# Design review: a minibinder for a Campylobacter CZB domain-containing protein

The target is a CZB domain-containing protein from Campylobacter, possibly a single domain of it.

Target sequence: MAFKVNGYNRVFARTGEALVDHTSCRMGKWYASKGKEIFGKLPEFATLEAPHKTVHDKINYAISMAKKCDDLECQNNKPQIIESLAAAEAASLQLFDIFKELSCNAKRNLETLLEKEDQSN

Starting binder sequence: SNPDDRMMALLFRAIQLFVKEEKGEISTKEVKEKLLKITDEAKKIDKKIAKELRSIVNNHDMEEIELLFFDYML

In silico complex, binder last:
């Protein structure tokens, strides 16, 4: 189940615990391992860190603020929840743009490494 | 390599196809052909993701690949 869908469900349920931080999701594990191997020499690779962390932090903040609401009539946190989810969406758009830049700047040997990983036992 | 790394590589190649098309380096027809091959490989790992990739082939929409990518990666 996707991190964002899980986050939205926990916000609406108002009973959710924080989701994993950005180092523990599939993207975070890839970033520290295979992603670093394939893309680590490209300057754009380092720029993934901030927006990726922001997606996790802003969704978890929204979960936290929703959990503090006592009932459906408690609307004090709604603006902060909406703002935080909007920030997470904006950060995910930045994140995807960086992935597109990485794919654009890949050299032939990087394409070969991607193909080898695809076919690896 | 583990199935997650293999799927990530396939999804990255799918993104790369759309980027190359935007740059005029390959045709829409070429994107569809290569994306179908990616879909076939993805089916060996996760049939749900492969079904979503098949839909992306039909709709030819970068926004759908973005949504799939983040649904998988985050």
């Amino acid at each position: 189940m996707a991190f964002k869908v899980n986050g939205y469900n926990r916000v609406f349920a108002r009973t959710g615990e924080a989701l994993v931080d950005h180092t523990s999701c599939r993207m975070g594990k890839w970033y520290a391992s295979k992603g670093k191997e394939i893309f680590g020499k490209l300057p754009e690779f380092a720029t993934l860190e901030a927006p990726h962390k922001t997606v996790h932090d802003k969704i978890n903040y929204a979960i936290s603020m929703a959990k503090k609401c006592d009932d459906l009539e408690c609307q004090n946190n709604k603006p902060q929840i909406i703002e935080s989810l909007a920030a997470a969406e904006a950060a995910s758009l930045q994140l995807f743009d960086i992935f597109k830049e990485l794919s654009c700047n890949a050299k032939r040997n990087l394409e070969t490494l991607l193909e080898k990983e695809d076919q690896s036992n | 390599s583990n199935p997650d790394d293999r799927m990530m590589a396939l999804l990255f190649r799918a993104i790369q196809l759309f980027v190359k098309e935007e740059k005029g380096e390959i045709s829409t027809k070429e994107v569809k052909e290569k994306l179908l091959k990616i879909t076939d490989e993805a089916k060996k790992i996760d049939k749900k993701i492969a079904k979503e990739l098949r839909s992306i082939v039909n709709n030819h929409d970068m926004e759908e690949i973005e949504l799939l990518f983040f649904d998988y990666m985050l």

All structures and changes in binding described here are computed predictions, and none has been confirmed by measurement.

## The binder's first helix

The first design swaps R to N at position 13, where the arginine forms a salt bridge with target D118. With this swap, affinity is expected to decrease. The asparagine only grazes target L110 and E111, and binder R6 pairs with D118 instead. A short, neutral side chain seems a poor substitute for a long, charged one beside this acidic stretch. The starting binder remains the reference, the best design so far and the base for the next swap.

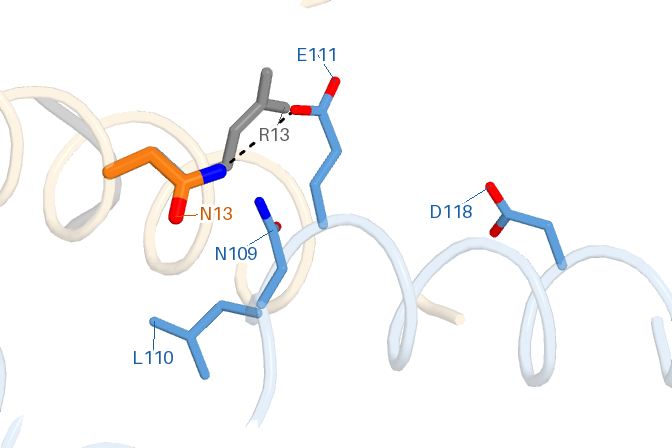
R to N at position 13 near target L110, E111 and D118, with the old side chain gray, the new one orange and target residues blue. The close-ups each come from a single predicted structure, whose polar contacts are dashed; a bond that most other predictions lack is treated as absent in the text.

Next comes A to H at position 9, where the alanine rests against target E117. This swap is predicted to improve binding. The histidine hydrogen-bonds to target W30 and E117 and lies against W30 and L114, while binder D5 no longer sits close to the like charge of E117. The polar ring plausibly links two target helices across a gap that a methyl group cannot span. H9 is carried forward in the new reference.

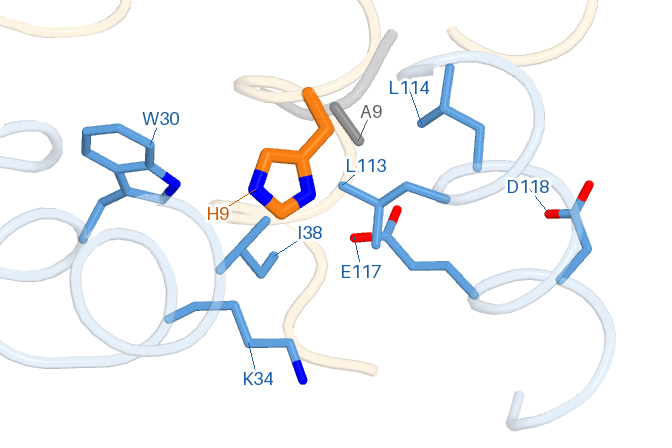
A to H at position 9, with target W30, K34, L114 and E117.

The swap of L to F at position 10 replaces a leucine that just brushes target L114. Predicted affinity goes sharply down. The phenylalanine leans on target D118, and binder M73 loses its packing against target R26. An aromatic ring may be a poor neighbor for a carboxylate, but the contacts hardly explain so large a drop.

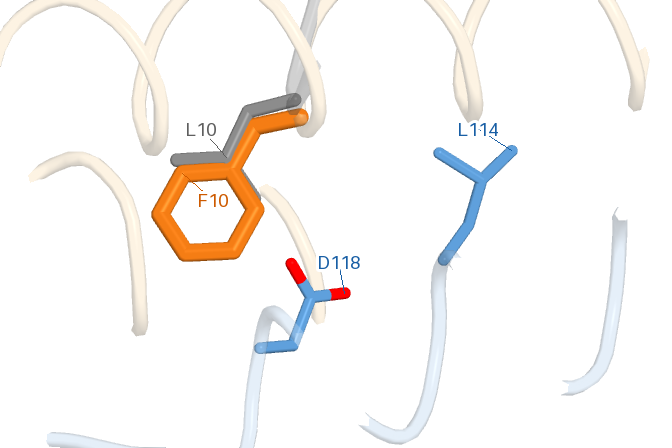
L to F at position 10, with target L114 and D118.

## The fourth helix, the tail and swaps paired with them

At position 66, E to T replaces a glutamate lying against target F96. The resulting binder is modelled as far looser than the reference. Threonine still touches F96, though binder H9 loses contact with target L114. Threonine branches close to the backbone and is less suited to a helix, so the cost may lie in the binder's own shape.

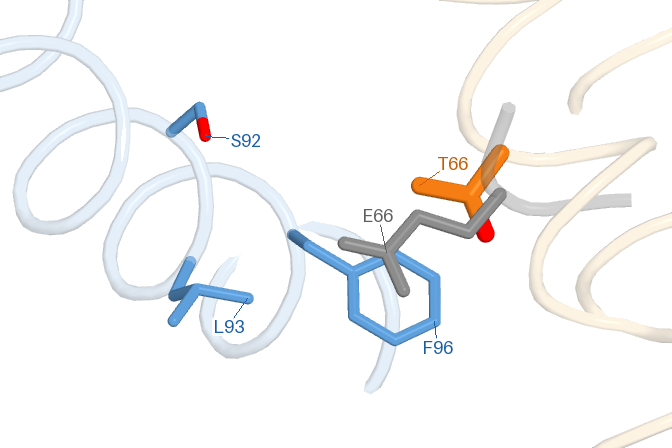
E to T at position 66, with target S92, L93 and F96.

One design combines R to Y at position 6 with F to Y at position 70. In the reference, the arginine has a salt bridge with target D118, and the phenylalanine sits among target M27, S92, L95 and F96. Given these swaps, the binder is predicted to bind worse. Y6 finds no lasting partner. Y70 hydrogen-bonds to the backbone of target S92 and touches K4 and F96, but leaves M27 and L95. Either the lost charge pair or the hydroxyl in a greasy site could be responsible.

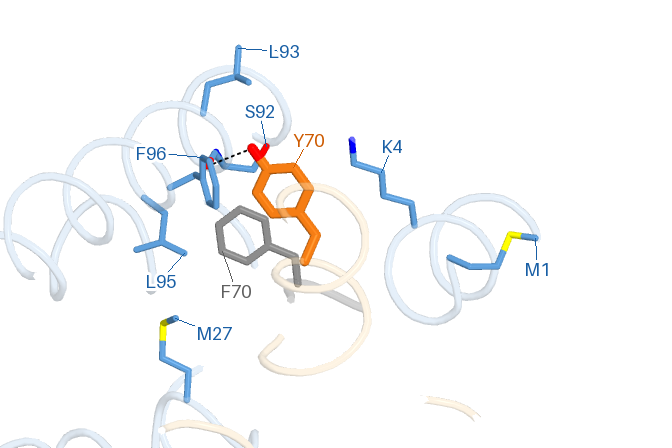
F to Y at position 70, with target K4, M27, S92, L95 and F96.

Another pairs R to Q at position 13 with L to K at position 74. Here the arginine rests on target L114, and the terminal leucine on target F3 and M27. With both swaps, affinity is expected to fall steeply. The modelled complex is too uncertain for any new contacts to be read. Putting a charge at a hydrophobic contact is one possible cause, and shortening the arginine is another.

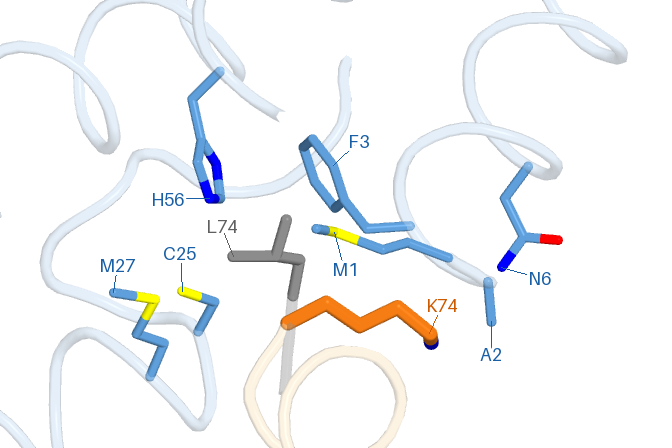
L to K at position 74, with target F3, C25 and M27.

The swaps F to A at position 69 and D to T at position 71 replace a ring touching target M27 and F99 and an aspartate touching target A2. Together they are predicted to impair binding severely. A69 reaches only F99, T71 moves to target M1, and binder M73 loses both its packing and its backbone hydrogen bond with target R26. Removing the ring could leave a hydrophobic hollow, although the threonine may share the blame.

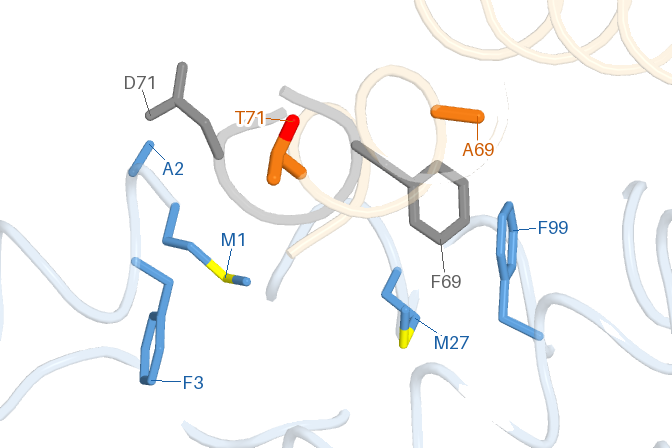
F to A at position 69 and D to T at position 71, with target M1, A2, M27 and F99.

The next design has M to V at position 8 and L to K at position 74. The methionine lies against target W30 and F99, and the leucine against target F3 and M27. Predicted affinity is far down on the reference. Valine keeps W30 but loses F99, while the lysine relocates to target T15 and L19. Binder F12 also loses target L102 and S103. Both swaps give up hydrophobic contacts, and their effects cannot be separated.

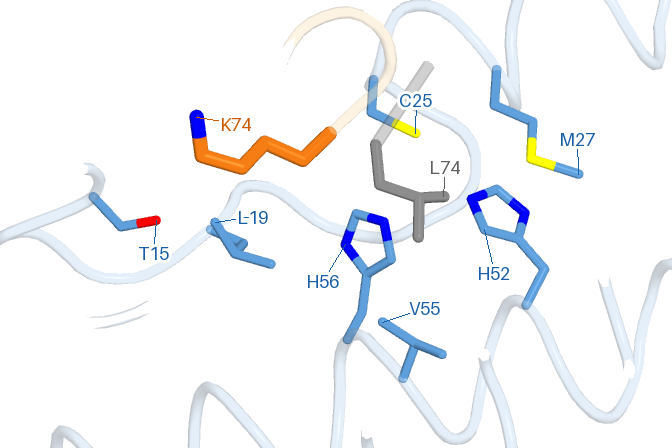
L to K at position 74, with target T15, L19 and M27.

D to L at position 4 is then combined with L to F at position 74. The aspartate forms a salt bridge with target R26, and the leucine again starts on target F3 and M27. This binder is computed to be much looser than the reference. L4 touches R26 but cannot pair with its charge, and F74 moves to target C25, H52, V55, H56 and L95. Binder H9 loses its hydrogen bond to target W30. The ring's new contacts apparently do not offset what is lost, though neither swap is tested alone.

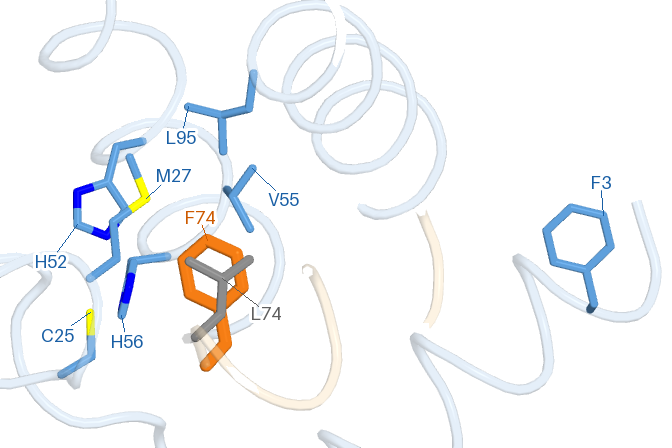
L to F at position 74, with target C25, H52, V55, H56 and L95.

## The fourth helix beside target F96

The swaps E to R at position 66 and D to N at position 71 change residues touching target F96 and A2, respectively. Given this pair, the binder is expected to bind about as well as before. R66 keeps F96, touches target L93, hydrogen-bonds to S92 and forms a salt bridge with E89. N71 stays on A2. Unless the swaps offset each other, position 66 seems to accept a long, helix-friendly side chain of either charge. The reference is unchanged.

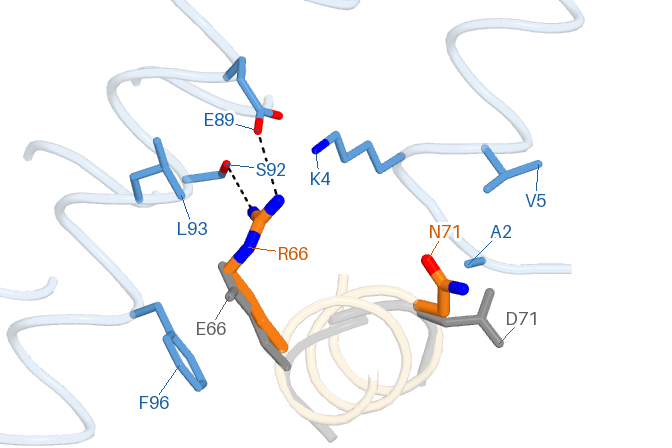
E to R at position 66 and D to N at position 71, with target A2, E89, S92, L93 and F96.

L to F at position 67 comes with F to R at position 69. The leucine has no consistent target contact, whereas the phenylalanine lies on target M27 and F99. With these swaps, affinity is predicted to decrease greatly. F67 skims target A2, K4 and V5. R69 turns to target F96 and hydrogen-bonds to the backbone of S92, and binder F70 loses target M27. Trading a ring for a charge in this hydrophobic patch is a plausible cause, though F67 may contribute.

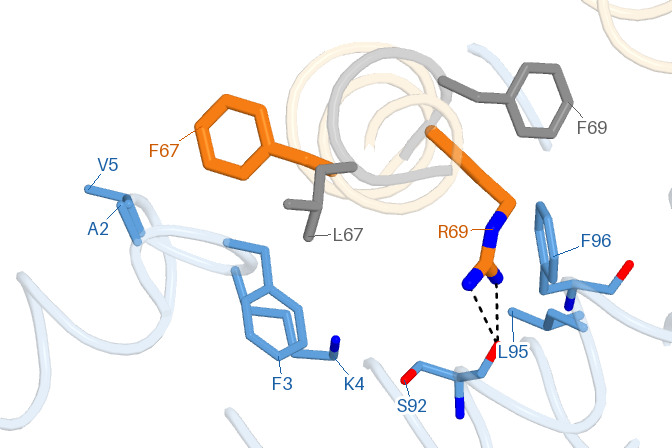
L to F at position 67 and F to R at position 69, with target A2, K4, V5, S92 and F96.

E to P at position 66 again replaces the glutamate on target F96. This swap is expected to impair binding heavily. Proline touches target M1 and F96, but binder M62 loses its contact with F96. Proline lacks the backbone hydrogen that a helix needs. Taken with threonine and arginine, it suggests that helix geometry matters more here than charge.

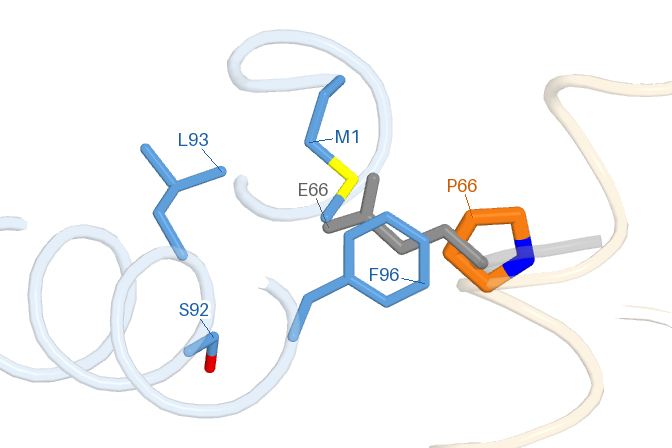
E to P at position 66, with target M1, S92, L93 and F96.

## Both helices, from target R26 to E117

L to V at position 10 shortens the leucine that lightly touches target L114. Predicted affinity drops a long way. Valine makes no persistent target contact, yet losing so faint a touch explains little. Since the larger phenylalanine also fares poorly, leucine's particular shape may help to organize the binder itself.

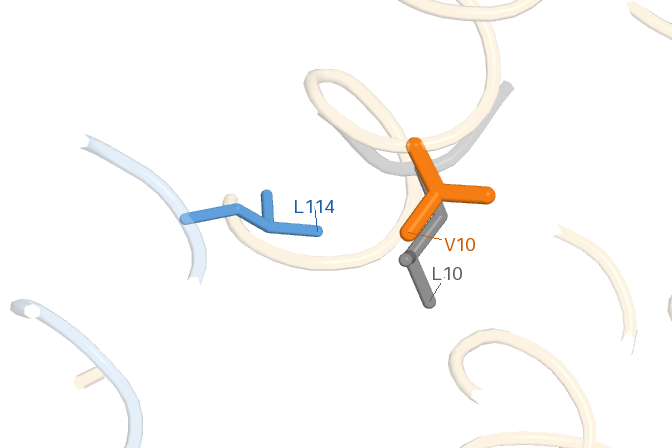
L to V at position 10, with target L114.

M to W at position 73 alters a residue that lies against target R26 and M27 and makes backbone-to-backbone hydrogen bonds with both. The binder is modelled as looser than the reference. Tryptophan still touches both but loses the bond to R26, and binder F70 comes away from M27. The bulky ring probably disturbs a close backbone fit that flexible methionine allows.

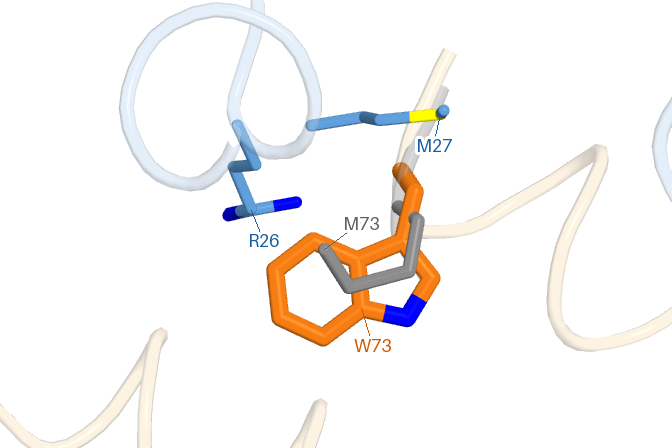
M to W at position 73, with target R26 and M27.

D to Q at position 5 replaces an aspartate resting against target K34. Given this swap, the binder is predicted to bind far worse. Glutamine keeps K34 and adds a hydrogen bond to target S33, so the contacts do not account for the result. The negative charge may help by attracting K34 or by stabilizing the start of the binder's helix.

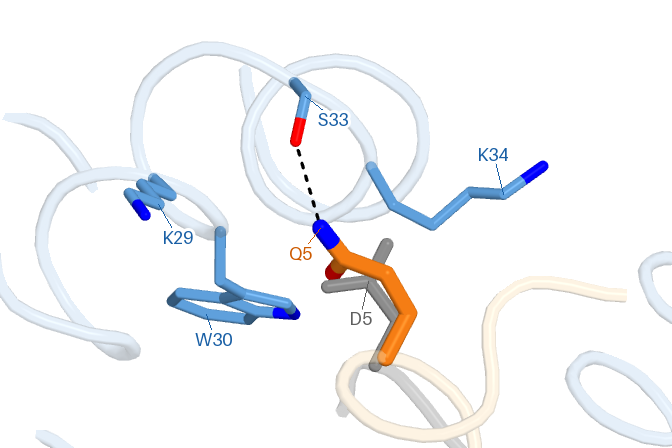
D to Q at position 5, with target W30, S33 and K34.

S to P at position 1 is combined with F to L at position 12. The serine's backbone hydrogen-bonds to target N121, and the phenylalanine touches target F39, F99, L102, S103 and L110. With these swaps, affinity is expected to increase. P1 settles against target E117, and L12 contacts just F39 and F99. Binder Q16 and V19 gain target C104, and binder F69 gains target F96. The smaller leucine may let the helix seat better, or proline may steady the terminus, so neither gets sole credit. Both pass into the new reference.

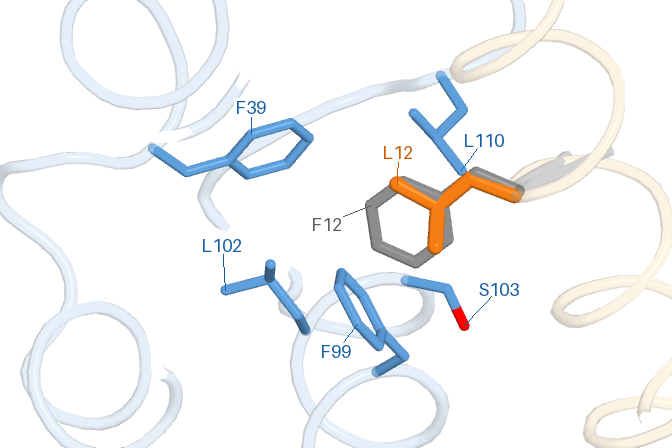
F to L at position 12, with target F39, F99, L102, S103 and L110.

Q to R at position 16 is paired with F to R at position 69. The glutamine hydrogen-bonds to the backbone of target S103 and lies along S103, C104 and L110, while the phenylalanine touches target M27, F96 and F99. The pair is predicted to impair binding greatly. The binder shifts on the target. R16 bonds to the backbone of target S103, N105 and R108 and forms a salt bridge with E111, but R69 keeps only F99. Binder P1 and R6 lose their packing against target E117. The loss fits the other designs that remove F69, though R16 could also drive the shift.

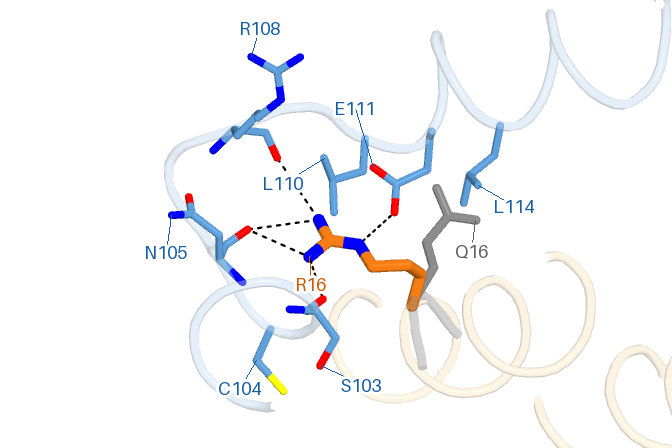
Q to R at position 16, with the old binder laid onto the new pose, near target S103, N105, R108 and E111.

## What the target wants

The best design overall carries S to P at position 1, A to H at position 9 and F to L at position 12. It is predicted to bind far better than the starting binder, with a confidently modelled interface.

Final binder sequence: PNPDDRMMHLLLRAIQLFVKEEKGEISTKEVKEKLLKITDEAKKIDKKIAKELRSIVNNHDMEEIELLFFDYML

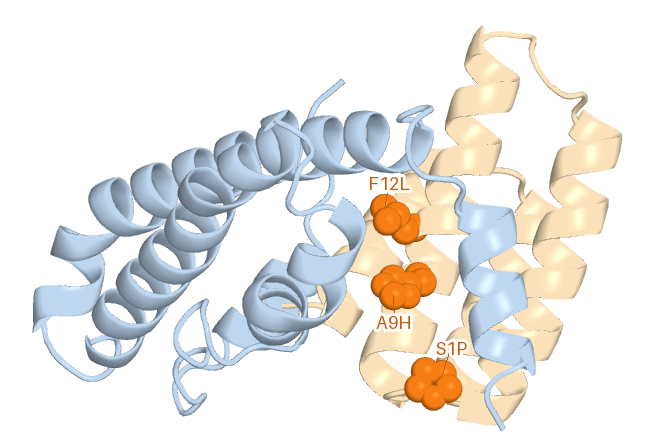
The whole final complex, with the target pale blue, the binder pale orange and side chains that differ from the start as orange spheres.

The predictions favor a hydrophobic center, with binder M8, L12, I15, F69 and F70 covering target M27, W30, F39, F96 and F99. Leucine suffices at position 12, at least alongside P1. Flexible M73 suits the backbone pairing with target R26 and M27, and L74 rests on M27. The case for keeping M8, F69, F70 and L74 comes only from paired swaps.

Around that center, the predictions favor histidine at position 9 to bridge target W30 and E117, the one gain traced to a single swap. They also favor acidic binder D4 and D5 facing target R26 and K34, and basic binder R6 and R13 facing target E111, E117 and D118. Binder Q16 holds the backbone of target S103. Position 10 does best with leucine despite its modest contact, and position 66 appears to need a long side chain that suits a helix.

The predictions argue against threonine or proline at 66, tryptophan at 73, glutamine at 5 and asparagine at 13, and less directly against positive charges at 69 or 74. New polar contacts alone are a poor guide, since several designs gain them and are still predicted to bind more weakly.